The target, the MIF4G domain of rice (Oryza sativa subsp. japonica) nuclear cap-binding protein subunit 1: LLRIGDRCPEYGGSADHKEHIETCYGVLCREYEHSKDAMFEFLLQCADQLPHKIPFFGVLIGLINLENEDFSKGIVDTTHANLQDALHNENRDRIRILLRFLCGLMCSKVVLPNSIIETFEALLSSAATILDEETGNPSWQPRADFYVYCILASLPWGGSELFEQVPDEFERVLVGIQSYISIRRHFDDIAFSVFETDEGNSPNKKDFIEDLWERIQVLS

The starting design, an 88-residue minibinder: SGAEAASIARIRAQVIALLRALESARQYIDDNPDDPDDDIQDFDPYDLDLTDRLIAKLRIMRDKFNAGDSDVDDDLGEFISLLVEMLF

The site was mostly helical, with a hydrophobic center formed by target Pro55, Phe56, Phe57, Val59, Leu60, Leu63 and Leu66. Around it lay the target's His52, Trp157 and charged residues such as Lys53, Glu69, Arg100 and Glu164. Every structure and binding outcome here was computed, and nothing was measured. Each mutant was built from and compared with the reference, meaning the best design so far, and all mutations were in the binder.

A56E changed a helix 3 alanine that had no stable contact with the target. With this mutation, the binder was predicted to bind worse, though with some doubt, and the start remained the reference. The glutamate found no partner either, but the binder shifted and its Arg10 lost a salt bridge to target Glu69. Any harm was presumably indirect.

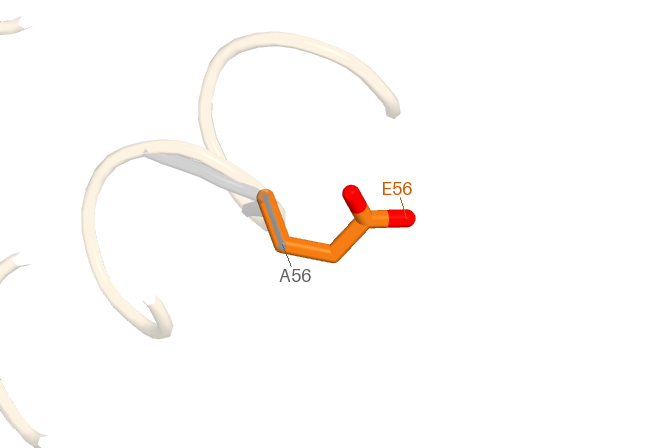
A56E, with the old binder laid onto the new pose, the old side chain gray and the new one orange; target residues, blue in close-ups, were too distant to draw. Dashes in these pictures mark polar contacts in a single prediction; some don't hold up in repeat predictions, and the text doesn't count them.

D39L replaced a helix 2 aspartate that touched target Pro51 and formed a salt bridge with Arg100. Predicted binding remained comparable, and the mutation was dropped. The leucine lay against target Ala153 and Leu212, and its backbone hydrogen-bonded to Trp157. Nonpolar contact may have compensated for the lost charge pair.

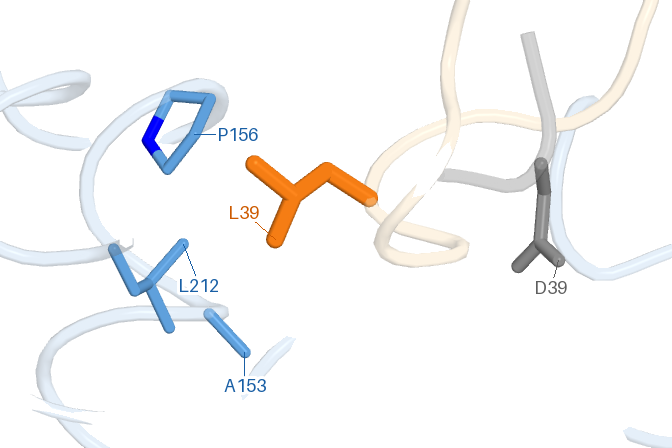
D39L near target Ala153, Pro156 and Leu212, with the old binder laid onto the new pose.

Y28S removed a helix 1 aromatic ring that rested on target Pro156 and Trp157. The calculations indicated that this favored complex formation, and the mutant became the reference. The serine still touched Trp157 and hydrogen-bonded to the Pro156 backbone. The binder also moved, pairing its Asp35 and Asp37 with target Arg100 and Arg96, respectively. The benefit may have come from this repositioning more than from serine itself.

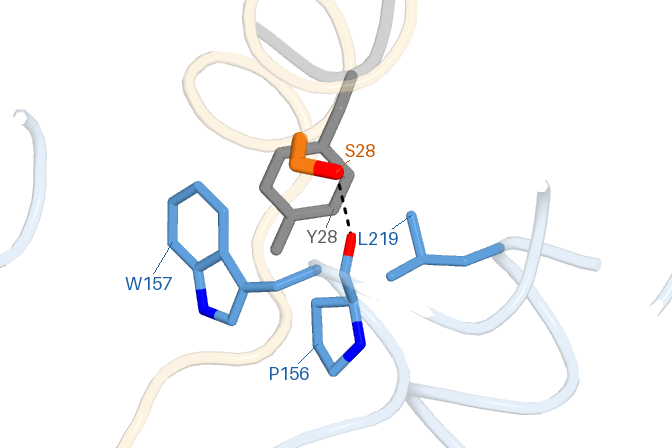
Y28S beside target Pro156, Trp157 and Leu219.

A13D, A17W and V84E were made together. In helix 1, Ala13 grazed target Lys109 and Ala17 sat against it, while Val84 in helix 4 had no lasting contact. This mutant was expected to bind worse and was discarded. The aspartate had no steady partner, the tryptophan stayed on Lys109, and the glutamate met target Val27. In the shifted complex, binder Arg10 lost its hold on target Leu66 and Glu69, a plausible cost that could not be assigned to one mutation.

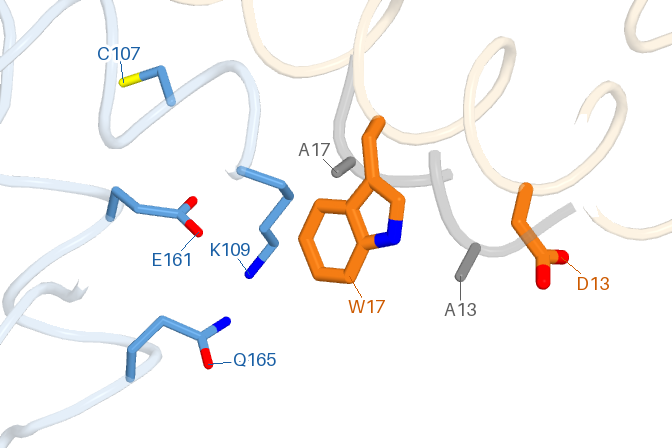
A17W and A13D with target Cys107, Lys109, Glu161 and Gln165.

A25I, F43W and S81G altered a helix 1 alanine on target Pro55, a loop phenylalanine on target His52, and a helix 4 serine just reaching target Glu10. Modelled binding stayed comparable, so none was kept. The isoleucine added target Phe56 and Trp157, the tryptophan added Phe56, and the glycine brushed Ile21. Lost salt bridges to target Arg100 and Lys53 perhaps offset the extra packing.

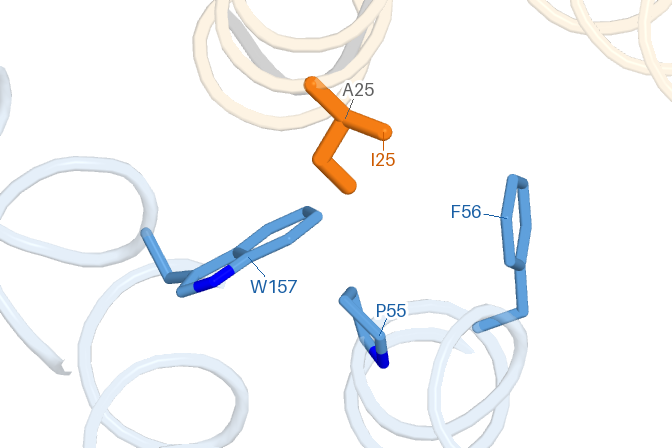
A25I with target Pro55, Phe56 and Trp157.

P36M replaced a helix 2 proline that lay on target Phe208. The calculations found it neutral toward complex formation, and proline stayed. The methionine reached target Arg215 and Leu219, but the binder moved and gave up its salt bridges to Arg96 and Arg100, apparently an even trade.

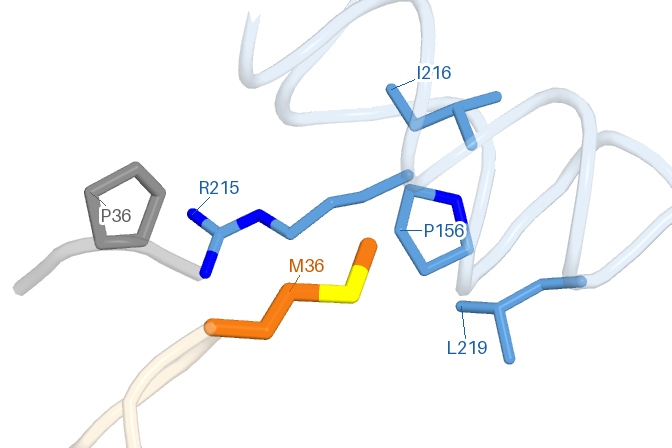
P36M near target Pro156, Arg215, Ile216 and Leu219, with the old binder laid onto the new pose.

L18S, R20K and D73G came as a set. In helix 1, Leu18 touched target Val59, Leu63 and Ser108, and Arg20 paired with target Glu161. In helix 4, Asp73 hydrogen-bonded to target His17 but sat close to the like charge of target Asp16. The mutant was predicted to bind better and became the reference. The serine retained only Val59, the lysine bridged both Glu161 and Glu164, and the glycine backbone hydrogen-bonded to target His20. Relief of repulsion and fuller charge pairing were plausible reasons, but no mutation was tested alone.

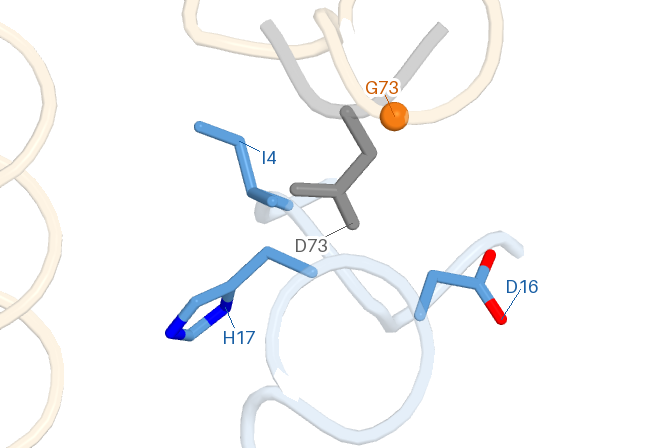
D73G with target Ile4, Asp16 and His17.

I40H changed a helix 2 isoleucine with no persistent target contact. Computed binding remained comparable, and the reference stood. The histidine was also unengaged, which probably explained the tolerance despite a shift in the binder's placement.

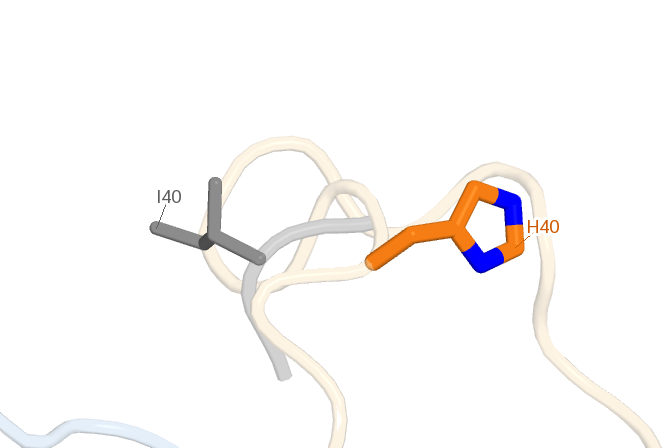
I40H, with no target residue near enough to draw.

D42K reversed the charge of a loop residue that had no regular partner on the target. The calculations indicated that it slightly favored complex formation, and it was carried forward. The lysine only skimmed target His52, while binder Asp37 lost a hydrogen bond to target Tyr149. These contacts did not explain the small gain.

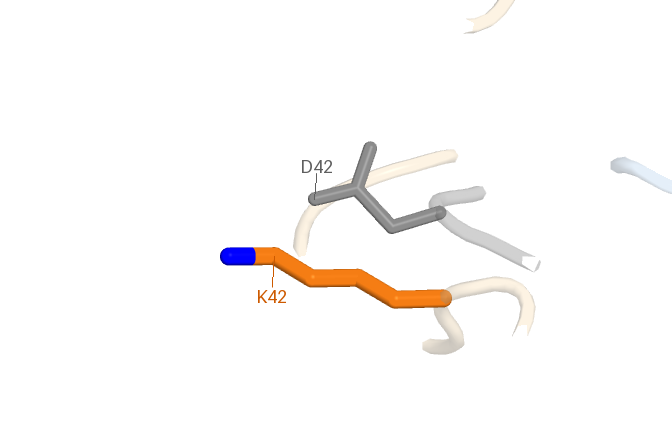
D42K, with no target residue near enough to draw.

D38Q neutralized a helix 2 aspartate paired with target Arg100. The mutant was expected to bind about equally well and was not adopted. The glutamine settled on target Trp157, and binder Asp37 packed against Arg100, suggesting that this acidic stretch could rearrange around a missing charge.

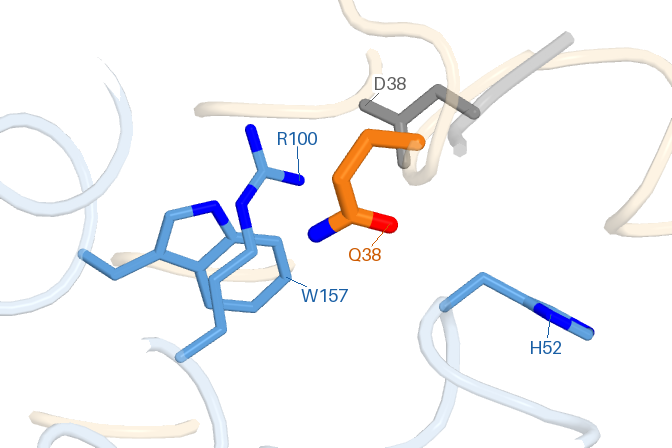
D38Q with target His52, Arg100 and Trp157.

I11L, I80L and L87I exchanged hydrophobic isomers. Ile11 in helix 1 lightly touched target Leu66. In helix 4, Ile80 lay on target Ile21, and Leu87 on target Phe56, Phe57 and Leu60. Predicted binding was little changed, and the reference was retained. Binder Leu11 packed against target His17 and Leu66, binder Leu80 added target His20, and binder Ile87 kept the same partners. Conserving size and nonpolar character likely preserved the fit.

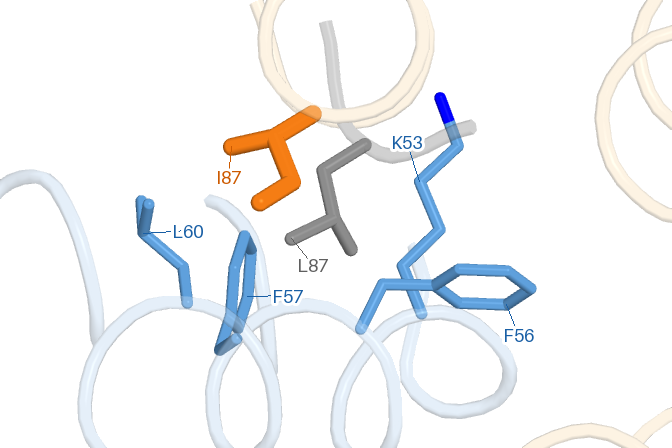
L87I with target Lys53, Phe56, Phe57 and Leu60.

T51W enlarged a helix 3 threonine that leaned on target Phe56. It was computed to be neutral toward complex formation and was left out. The tryptophan still touched only Phe56, so its extra surface seemingly went unused.

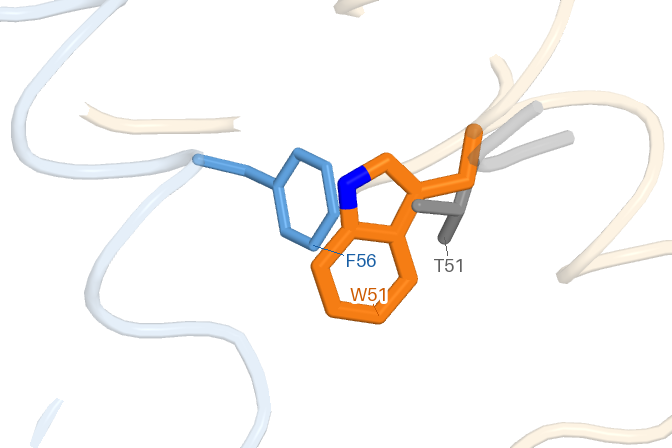
T51W beside target Phe56.

S28Y restored the original tyrosine where serine now touched target Trp157 without the hydrogen bond to Pro156. The binder was predicted to bind about as well, so serine stayed. The tyrosine also rested on Trp157. Serine's earlier advantage thus appeared to depend on the surrounding sequence and pose.

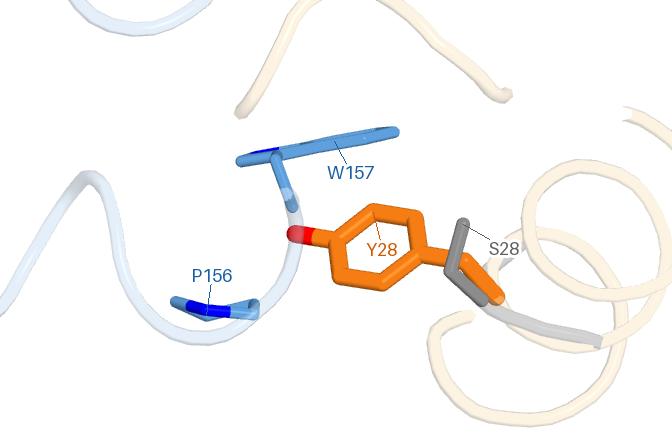
S28Y with target Pro156 and Trp157.

D35Y replaced a loop aspartate in marginal contact with target Arg100 and Trp157. Modelled binding remained comparable, and aspartate was kept. The ring lay against target Pro156, Leu212 and Leu219, but binder Asp47 and Met86 lost contacts with target Lys53, possibly cancelling any benefit.

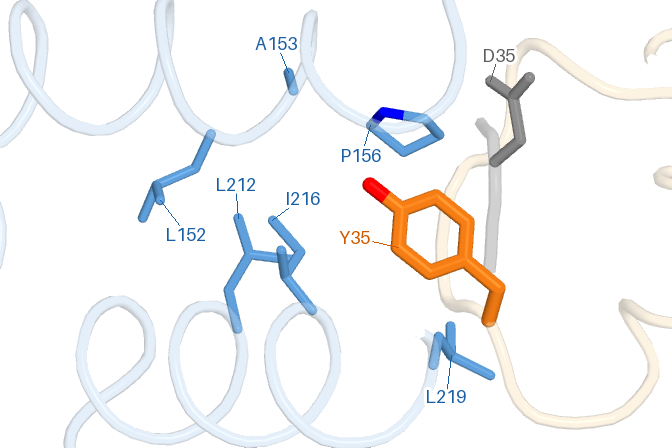
D35Y near target Pro156, Leu212, Ile216 and Leu219, with the old binder laid onto the new pose.

I80V shortened the helix 4 isoleucine on target Ile21. The calculations indicated a neutral effect on complex formation, and the reference was unchanged. The valine touched target Cys24 instead. Together with the earlier leucine, this suggested that the position accepted several aliphatic shapes.

The best design carried L18S, R20K, Y28S, D42K and D73G, and was predicted to bind far better than the start, with a confidently modelled interface.

Its sequence: SGAEAASIARIRAQVIASLKALESARQSIDDNPDDPDDDIQKFDPYDLDLTDRLIAKLRIMRDKFNAGDSDVGDDLGEFISLLVEMLF

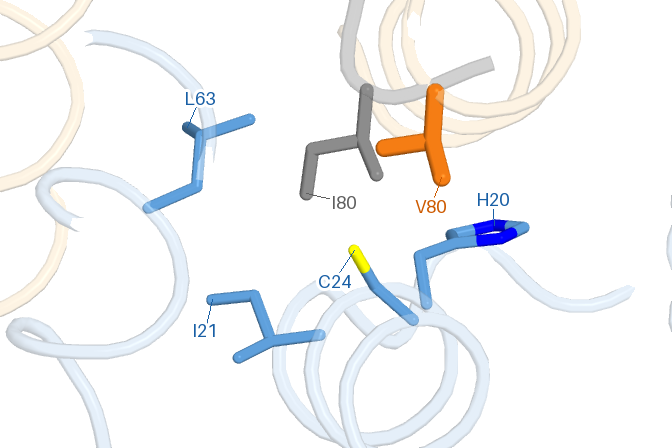
I80V with target His20, Ile21, Cys24 and Leu63.



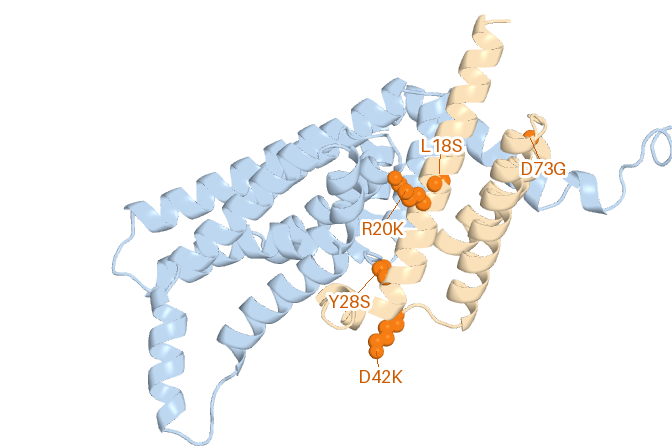
The whole final complex, with the target pale blue, the binder pale orange and side chains differing from the start as orange spheres.

The predictions favored a binder that covered the target's hydrophobic center, especially Phe56 and Val59, with nonpolar side chains: binder Leu22, Phe43, Leu54, Phe79, Leu83, Met86, Leu87 and Phe88. Most were never varied, so their importance was inferred from their contacts. Around them, the favored design matched charges, with binder Arg10 on target Glu69, binder Lys20 on target Glu161 and Glu164, binder Asp37 and Asp38 on target Arg100, and binder Asp47 on target Lys53, although the Asp38 and Asp47 bridges appeared dispensable. Binder Gln14 added a hydrogen bond to the backbone of target Ser108.

Small residues at binder positions 18 and 73 were favored as a set with Lys20, serine at 28 only in one background, and lysine at 42 slightly. The predictions argued against combining A13D, A17W and V84E, probably against glutamate at 56, and tentatively against an acid facing target Asp16. Added hydrophobic bulk at binder positions 25, 35, 36, 39, 43 and 51 was tolerated but brought no predicted gain.